# Greasy Patch, Charged Edges: Designing a Minibinder for an EVE Domain-Containing Protein

How does a small protein hold a surface that is greasy in one spot and charged in the next? That is the problem posed by this site on a bacterial EVE domain-containing protein. Target residues V38, L43, I44, I75, L93 and F94 offer oily surface that favors being covered. Around them sit charges, positive on K39 and K47 and negative on D77, along with exposed loop backbone that can form hydrogen bonds. A binder has to satisfy all three kinds of chemistry at once.

Everything said here about structure or binding is calculated, not measured in a laboratory.

Target sequence: MKNNIETDYLIFVSSDGKKNGYEIFNDRIKQNLWPIYVKTPQLINVKIGKKIIFYIAGNGVNSQHFIASAIIDRIEDQKNTDSDPNQEFKQILFNVKFSNLKKFNKYINIKDHIDQLTFIEKNKRSIYGLYFQGGVCKINKQSYEYIINHS

The starting binder is a 93-residue minibinder that meets this site with helices 2 and 4.

Starting binder sequence: SVVEDAKELLKEVYREGSKKVREAADVIVKVLREAEEEKAKKGLKILRKGVKEILKKVKKLKKEGKSQKEIDKEMLVGVAKTLREVLKILQKD

Predicted complex (target, then binder):
Amino acid sequence: MKNNIETDYLIFVSSDGKKNGYEIFNDRIKQNLWPIYVKTPQLINVKIGKKIIFYIAGNGVNSQHFIASAIIDRIEDQKNTDSDPNQEFKQILFNVKFSNLKKFNKYINIKDHIDQLTFIEKNKRSIYGLYFQGGVCKINKQSYEYIINHS
Amino acid sequence: SVVEDAKELLKEVYREGSKKVREAADVIVKVLREAEEEKAKKGLKILRKGVKEILKKVKKLKKEGKSQKEIDKEMLVGVAKTLREVLKILQKD
């Protein structure tokens, strides 16, 4: 039976917006503030101590790659200046700060490894982008370790 | 159940709110469904307080003649605040 076994591993996704996803990732890391919104998936699992892999979605520079890892170190409540004025339902609930940030020496193209990432169902490999919608994806230990070992 | 009680508490928010407000309220129900039962019960108490505050503000805004758009905006802010308060309980060890 499935289990409440494993919630230790998450992918945080940076997607294209006003800037490409890689630029947005770098901005958020520089500020050490990663926003979590009302509609972000896996809200109950975004907790201190979780191990994170960062993924760049979209079509820009370094897109479709896993690029870094970190650990959730701190959660800070919303501040009034953190809201997105252009999207009323994108209210920021809280921000995440990281420790142990490590950019990979070699960014990992998901397309080269899709068959080995067991968090992705076999029948959904051609549409893997669905797993990354909303900005947070829960993954299993095998997938986390696979990505780390190839970084 | 906690989930059915949550839906009952949110009934008026669902009736009064736009699609965006209702979608945000759905997130509260979802996180309570995913939570361990004792934490979900504590979250339900927080939800009750949050809903009362939201509906009080809606009544005030209606008396002030505010548009539905402004009311929806304030409802969304209130639902998001309530969600965050519920999450704080659910995220504790």
């Amino acid at each position: 039976m499935k289990n409440n076994i494993e919630t230790d591993y998450l992918i945080f996704v940076s997607s294209d917006g006003k800037k490409n996803g890689y630029e947005i990732f770098n901005d958020r890391i520089k500020q050490n503030l990663w926003p979590i919104y009302v509609k972000t998936p896996q809200l109950i699992n975004v907790k201190i101590g979780k191990k994170i892999i960062f993924y760049i979605a979209g079509n820009g520079v370094n897109s479709q790659h896993f690029i870094a890892s970190a650990i959730i170190d701190r959660i800070e409540d919303q501040k009034n200046t953190d809201s997105d004025p252009n999207q009323e339902f994108k209210q920021i609930l809280f921000n995440v700060k990281f420790s142990n940030l490590k950019k990979f020496n070699k960014y990992i193209n998901i397309k080269d490894h899709i068959d080995q990432l067991t968090f992705i169902e076999k029948n959904k490999r051609s549409i893997y982008g669905l797993y990354f919608q909303g900005g947070v994806c829960k993954i299993n230990k095998q997938s986390y370790e696979y990505i780390i070992n190839h970084s | 159940s906690v989930v059915e009680d949550a839906k009952e508490l949110l009934k008026e928010v669902y009736r009064e709110g736009s699609k965006k407000v209702r979608e945000a309220a759905d997130v509260i129900v979802k996180v309570l469904r995913e939570a361990e039962e004792e934490k979900a019960k504590k979250g339900l108490k927080i939800l009750r307080k949050g809903v009362k505050e939201i509906l009080k503000k809606v009544k005030k805004l209606k008396k002030e003649g505010k548009s539905q758009k402004e009311i929806d905006k304030e409802m969304l802010v209130g639902v998001a605040k309530t969600l965050r308060e519920v999450l704080k309980i659910l995220q504790k060890d």

In its modelled complex, binder L83, L87 and L90 cover greasy target residues. Binder E23 pairs with K39, binder R84 and K88 pair with D77, and the side chain of binder Q91 hydrogen-bonds to the backbone of L43 and V46. This is the first running best.

## The charged edges: D77 and K39

What happens when a charged side chain gives way to an aromatic ring? The first candidate carries R84->F. On helix 4, R84 forms a salt bridge with target D77 and lies against L93 and F94.

Result: the mutation is predicted to weaken binding, so the running best stays. F84 touches I75, D77, L93 and F94, but the salt bridge is gone, and binder K88 loses its own salt bridge with D77. A likely reason is that, in this background, D77 is left without a positive partner.

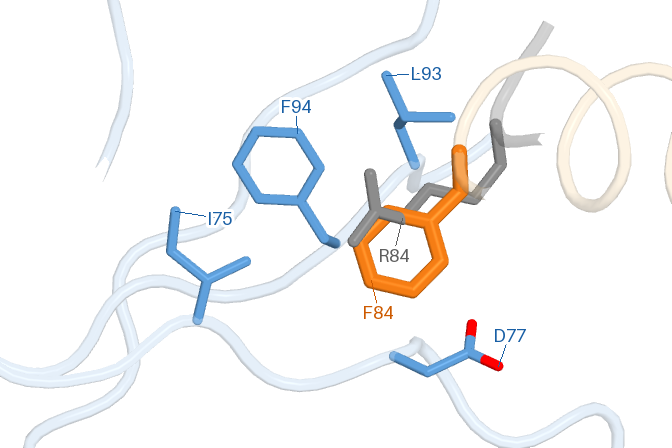
Close-up of R84->F, with the old side chain in gray, the new one in orange and target residues I75, D77, L93 and F94 in blue. Throughout, dashed lines are the polar contacts of just the one model drawn; the description keeps to bonds found in a majority of the models.

Does an acid need its full length to hold a lysine? This candidate carries E23->D on helix 2, where E23 forms a salt bridge with target K39.

Result: the calculation finds the change harmless, with binding about the same, and the running best is kept. D23 still pairs with K39 and also rests against it. Presumably the preserved negative charge matters more than the slightly shorter side chain.

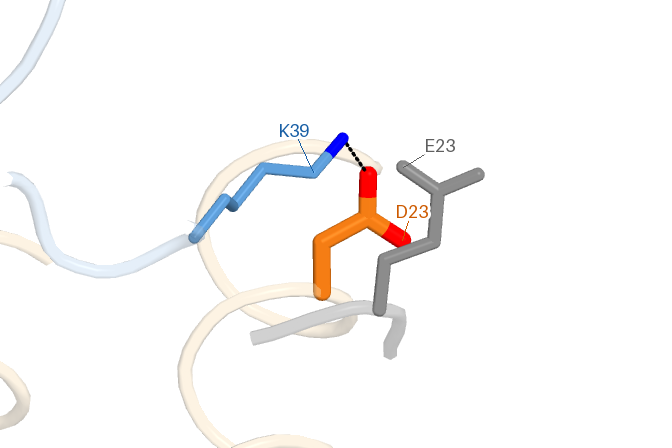
Close-up of E23->D beside target residue K39.

What does a polar side chain do at the margin of the interface? The candidate is V77->Q on helix 4, where V77 only grazes target Q91.

Result: predicted binding is essentially unchanged, and the mutation is not carried forward. Q77 makes no steady contact with the target, and binder Q91 loses its hydrogen bond to the backbone of L43. The small effect probably reflects how little position 77 touches in either form.

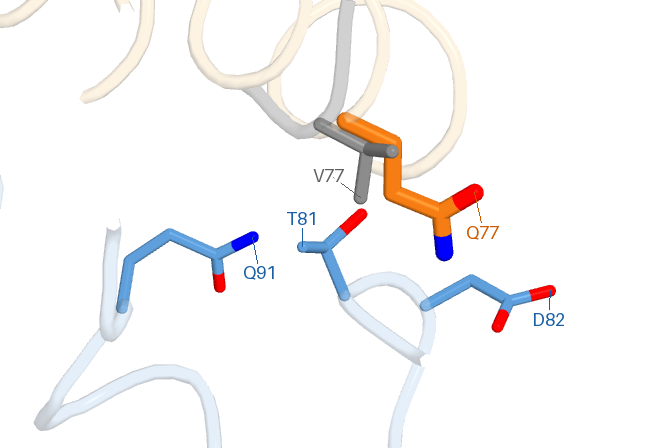
Close-up of V77->Q, with target residues T81, D82 and Q91.

If two positive residues share one aspartate, are both needed? The candidate K88->V removes one of them: K88, on helix 4, forms a salt bridge with target D77.

Result: the complex is predicted to be neither stabilized nor destabilized to any clear degree, and the running best stands. V88 has no steady contact, and binder R84 no longer rests on F94. R84 does keep its salt bridge with D77, which may be why the loss is tolerated.

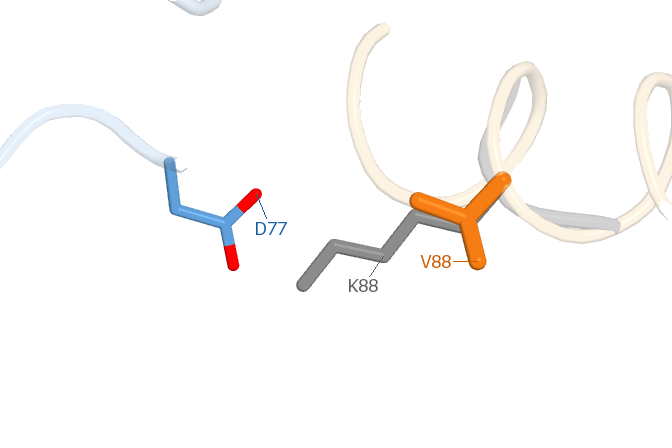
Close-up of K88->V near target residue D77.

## Along the face of helix 4

Can a large aromatic side chain fill space beside target Q91? This candidate combines V2->I, L76->Q, V77->A and A80->Y. V2, on helix 1, has no steady target contact. L76 skims E88 and F89, V77 skims Q91, and A80 sits against Q91.

Result: the combination is predicted to leave binding about where it was, and none of it is kept. Y80 reaches V38, Q91 and L93, while Q76 just brushes Q91, and I2 and A77 touch nothing steadily. Elsewhere, binder R84 loses both D77 and F94, and binder K39 comes near target K47, a like charge. Gains and losses may offset one another, but the separate contributions cannot be told apart.

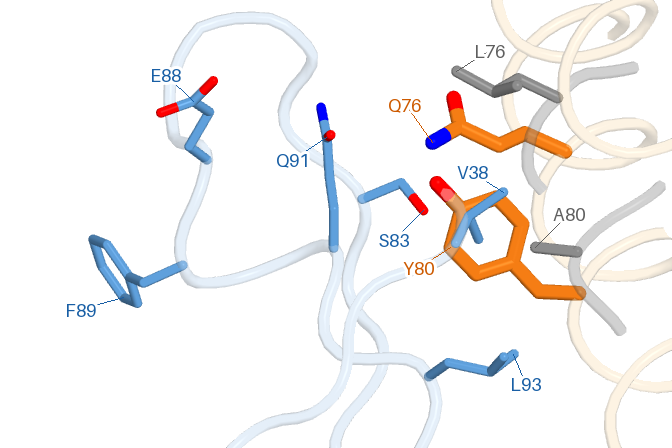
Close-up of A80->Y and L76->Q, with target residues V38, S83, E88, F89, Q91 and L93.

Is one greasy side chain as good as another over I44? The candidate is L90->F on helix 4, where L90 rests on that target residue.

Result: the mutation is disfavored by the calculation, and the running best remains. F90 still covers I44. However, binder R84 loses its contacts with D77 and F94, and binder Q91 loses its hydrogen bond to the L43 backbone. The bulkier ring may fit less easily and disturb its neighbors.

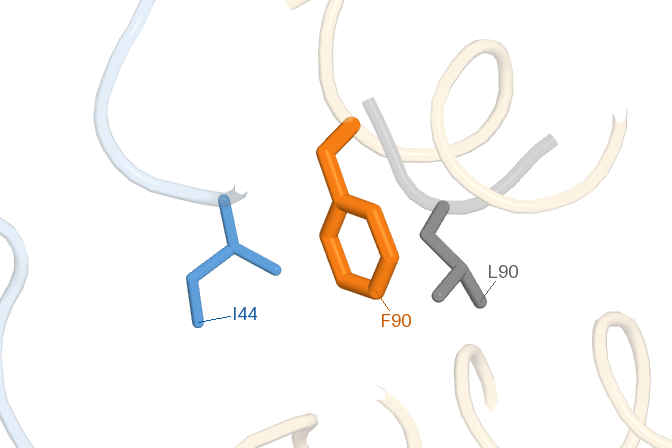
Close-up of L90->F over target residue I44.

How much can several contact positions shift together? This candidate has V3->I, E23->D, L83->I and Q91->R. V3 touches nothing steadily, E23 pairs with K39, and L83 covers V38 and L93. Q91 hydrogen-bonds to the backbone of L43 and V46 and lies on K47.

Result: the set is predicted to be harmless, neither improving nor impairing binding noticeably, and it is set aside. I3 remains without steady contact, D23 still pairs with K39, I83 keeps L93 but not V38, and R91 lies against K47 and I75 without the backbone hydrogen bonds. Binder R84 also loses D77 and F94. The contacts do not explain why these losses cost so little.

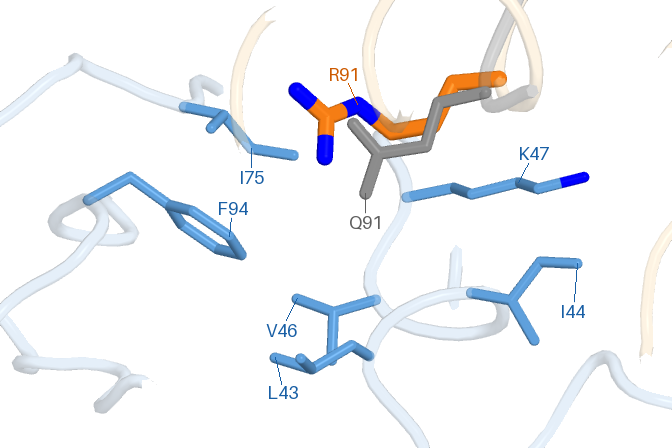
Close-up of Q91->R, with target residues L43, I44, V46, K47, I75 and F94.

## The greasy center between helices 2 and 4

What if the greasy side chains are resized all at once? The candidate joins E34->I, L83->V, L87->A and L90->F. E34 on helix 2 brushes I44, L83 covers V38 and L93, L87 covers L43, and L90 covers I44.

Result: the combination is predicted to be strongly destabilizing, and the running best holds. The model no longer places this binder reliably, so there are no new contacts to interpret. Smaller side chains at 83 and 87 may cover less of the greasy patch, but no single mutation can be blamed.

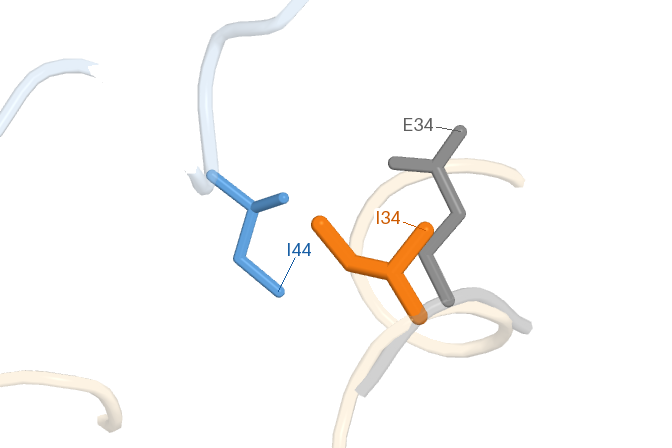
Close-up of E34->I near target residue I44, with the variant laid onto the earlier design's pose.

Can polar and acidic groups take over here? This candidate carries K20->Q, L76->E, L83->Q and R84->E. K20 on helix 2 lies against F89, L76 skims E88 and F89, L83 covers V38 and L93, and R84 pairs with D77 while touching L93 and F94.

Result: the calculation strongly disfavors the set, which is dropped. Again the binder has no dependable placement. E84 would bring a negative charge toward negative D77, a plausible contributor, though the four effects cannot be separated.

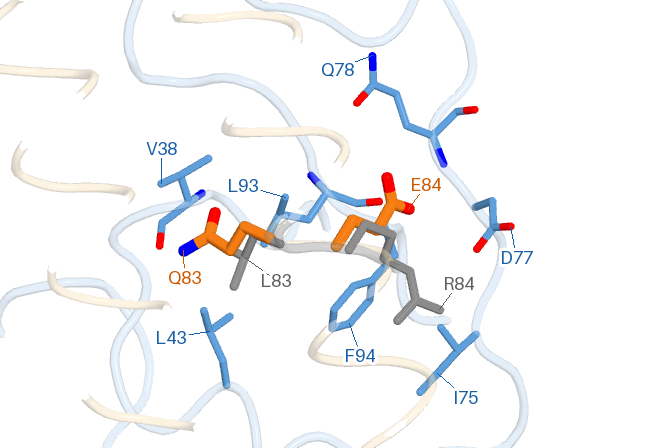
Close-up of R84->E and L83->Q, laid onto the earlier design's pose, with target residues V38, L43, I75, D77, Q78, L93 and F94.

Does more bulk against V38 help? The candidate combines R15->K, E16->Y, A24->L and Q91->R. R15 and E16, on helix 1, lack steady target contacts. A24 on helix 2 grazes V38, and Q91 hydrogen-bonds to the backbone of L43 and V46 and rests on K47.

Result: this group is predicted to impair binding severely, and the running best is unchanged. K15 and Y16 still touch nothing steadily, L24 covers V38, and R91 meets K47 and I75. The whole binder shifts: K20 reaches N86, L76 reaches P85, and binder K39 nears target K47. Meanwhile L83 loses V38, and R84 loses D77 and F94. Crowding by the larger L24 is possible, but not isolated.

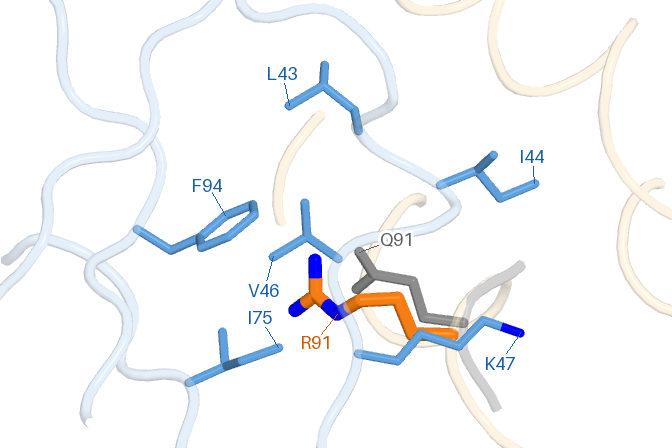
Close-up of Q91->R, with target residues L43, I44, V46, K47, I75 and F94.

Does an aromatic ring at position 84 behave differently in new company? This candidate joins R84->F with V27->T, V31->L and V77->K. V27 on helix 2 grazes V38 and L43, V31 grazes L43 and I44, V77 grazes target Q91, and R84 pairs with D77 and touches L93 and F94.

Result: the combination is predicted to strengthen binding, and all four mutations carry forward as the new running best. T27's side chain hydrogen-bonds to the V38 backbone, and F84 lies against I75, D77 and F94. L31 and K77 have no steady contact. E23 now rests on K39, A24 on V38 and L87 on I44, while K88 loses D77 and L90 loses I44. Better greasy coverage may contribute, but the credit belongs to the group.

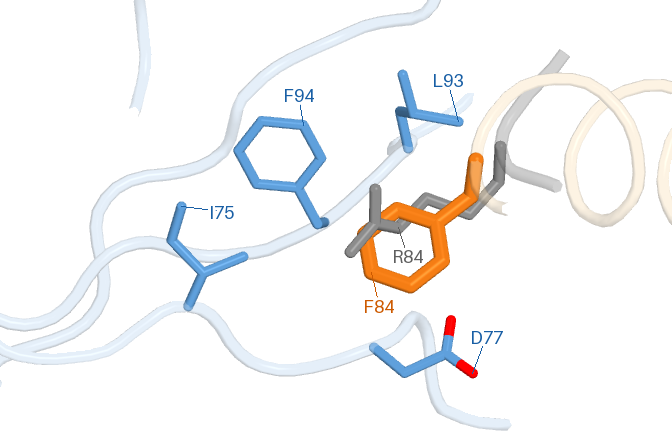
Close-up of R84->F, with target residues I75, D77, L93 and F94.

## The V38 edge

Can a lysine replace a leucine beside V38 and L93? The candidate is L83->K, at a helix 4 position where L83 covers both target residues.

Result: binding is predicted to weaken, so L83 stays. K83's side chain hydrogen-bonds to the V38 backbone and still touches L93. But A24 loses V38, T27 loses its hydrogen bond there, and binder Q91 loses a backbone hydrogen bond to K47. A charged group probably suits this greasy spot poorly.

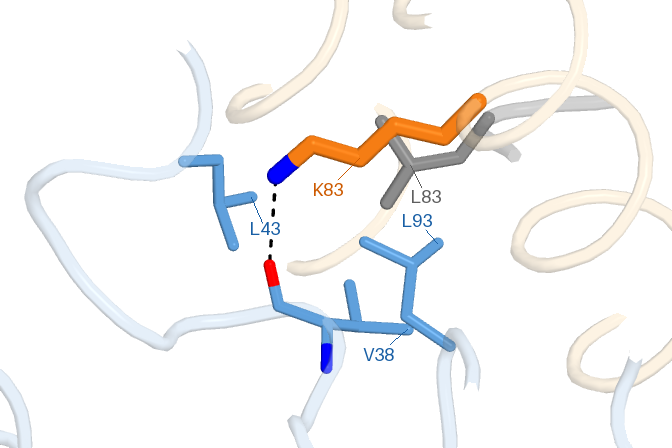
Close-up of L83->K, with target residues V38, L43 and L93.

How much does one hydrogen bond to the V38 backbone matter? The candidate T27->V removes the side chain that makes it.

Result: the change is predicted to be harmless, with no clear gain, and T27 remains in the running best. V27 only skims V38 and L43, and A24 loses V38, while A80 settles against target Q91. Modest greasy contacts may compensate for the missing hydrogen bond.

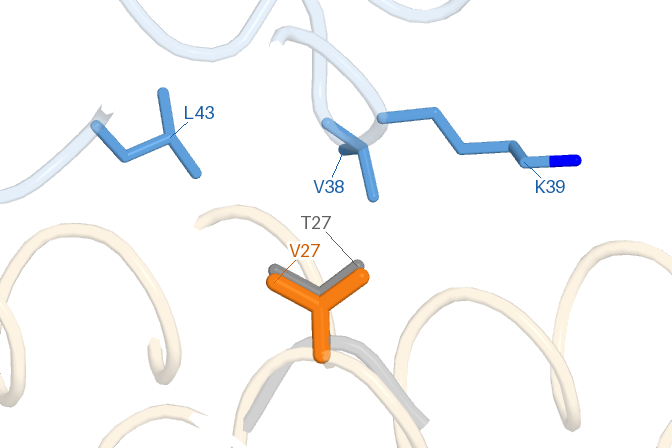
Close-up of T27->V, with target residues V38, K39 and L43.

What if an acid takes the place of F84 while its neighbors change too? This candidate carries L31->F, L76->R, F84->D and L90->F. L31 has no steady contact, L76 rests on target Q91, F84 covers I75, D77 and F94, and L90 grazes I44.

Result: the set is predicted to be very harmful, and the running best stays. The model finds no trustworthy placement. Like charges on D84 and target D77 may contribute, but the mutations are not tested separately.

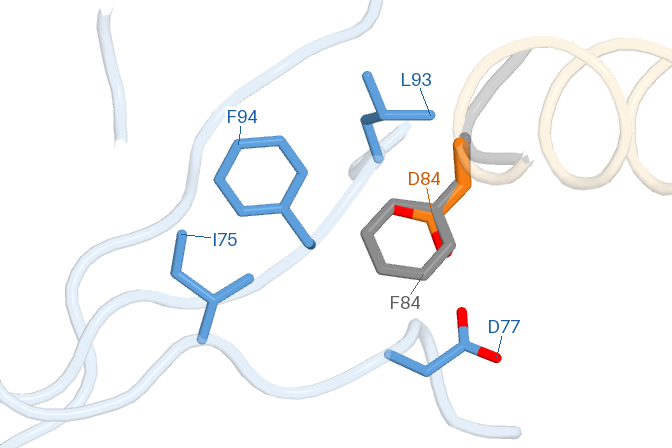
Close-up of F84->D, laid onto the earlier design's pose, with target residues I75, D77, L93 and F94.

## From the T81 loop to the L43 helix

Is there room for a larger greasy side chain at position 80? The candidate is A80->L on helix 4, where A80 only brushes L93.

Result: the mutation is favored by the calculation and becomes part of the new running best. L80 now lies against T81 and target Q91. The likely benefit is extra greasy surface covering the loop, although bulkier Y80, seen earlier among other mutations, brings no clear gain.

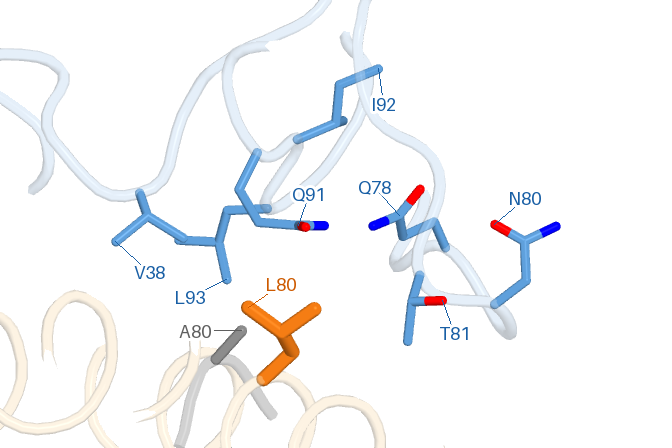
Close-up of A80->L, with target residues V38, Q78, N80, T81, Q91, I92 and L93.

What does a negative charge do in the middle of the greasy patch? The candidate is L87->E, replacing a leucine that covers L43, I44 and F94.

Result: the mutation is predicted to destabilize the complex severely, and L87 is retained. No reliable placement survives. A charged side chain probably pays a high price among these oily residues.

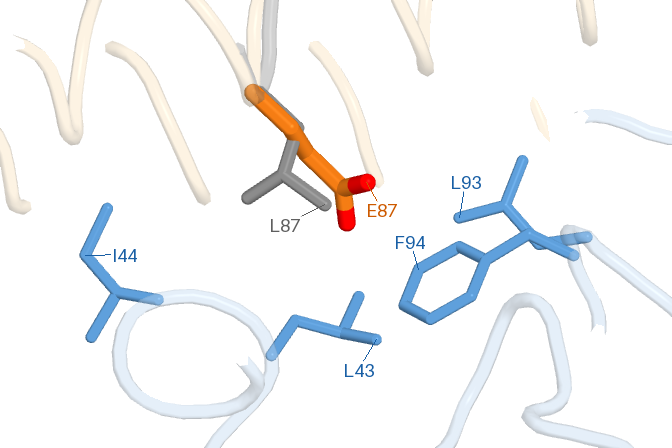
Close-up of L87->E, laid onto the earlier design's pose, with target residues L43, I44, L93 and F94.

Can a polar side chain serve near T81? The candidate is L76->Q on helix 4, where L76 rests on T81.

Result: predicted binding barely differs, and L76 stays in the running best. Q76 keeps T81 and hydrogen-bonds to target Q91, which also gains hydrogen bonds from K20's backbone and E23's side chain. In exchange, A24 loses V38 and L80 loses target Q91. These changes may roughly balance.

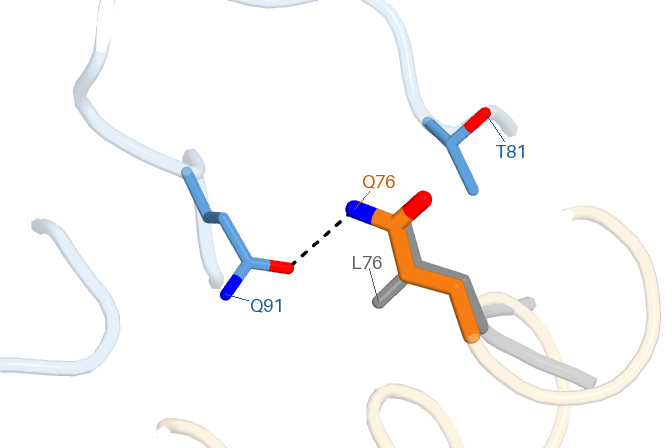
Close-up of L76->Q, with target residues T81 and Q91.

## The assembled interface

The overall best design is the starting binder with V27->T, V31->L, V77->K, R84->F and A80->L. It is predicted to bind far better than the start, and its modelled interface is confident.

Final binder sequence: SVVEDAKELLKEVYREGSKKVREAADTIVKLLREAEEEKAKKGLKILRKGVKEILKKVKKLKKEGKSQKEIDKEMLKGVLKTLFEVLKILQKD

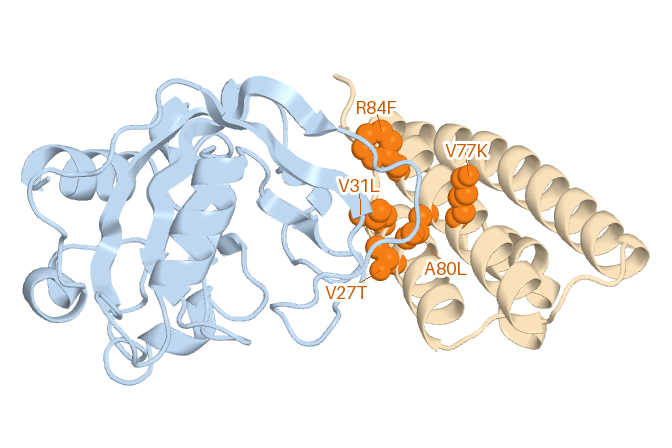
The whole final complex, with the target in pale blue, the binder in pale orange and side chains that differ from the start shown as orange spheres.

## What this target wants from a binder

The predictions favor a greasy core on helix 4. L87 covers L43, I44 and F94, and a charge there is severely disfavored. L83 suits V38 and L93 better than lysine does. At position 90, leucine is preferred to phenylalanine in the starting background. At position 80, leucine helps cover T81 and target Q91.

Position 84 depends on context. Arginine pairs with D77 and beats phenylalanine in the starting design, yet phenylalanine belongs to the improved combination. Acids at 84 appear only in groups that fail, so avoiding them near D77 is sensible but not proven.

On helix 2, an acid at position 23 suits K39, and aspartate serves about as well as glutamate. Position 27 accepts threonine or valine. On helix 4, Q91 offers useful hydrogen bonds to the target backbone, while arginine there gives mixed results in combinations. Position 76 tolerates leucine or glutamine in the improved design. Above all, the predictions favor keeping the center greasy and matching charges at the edges.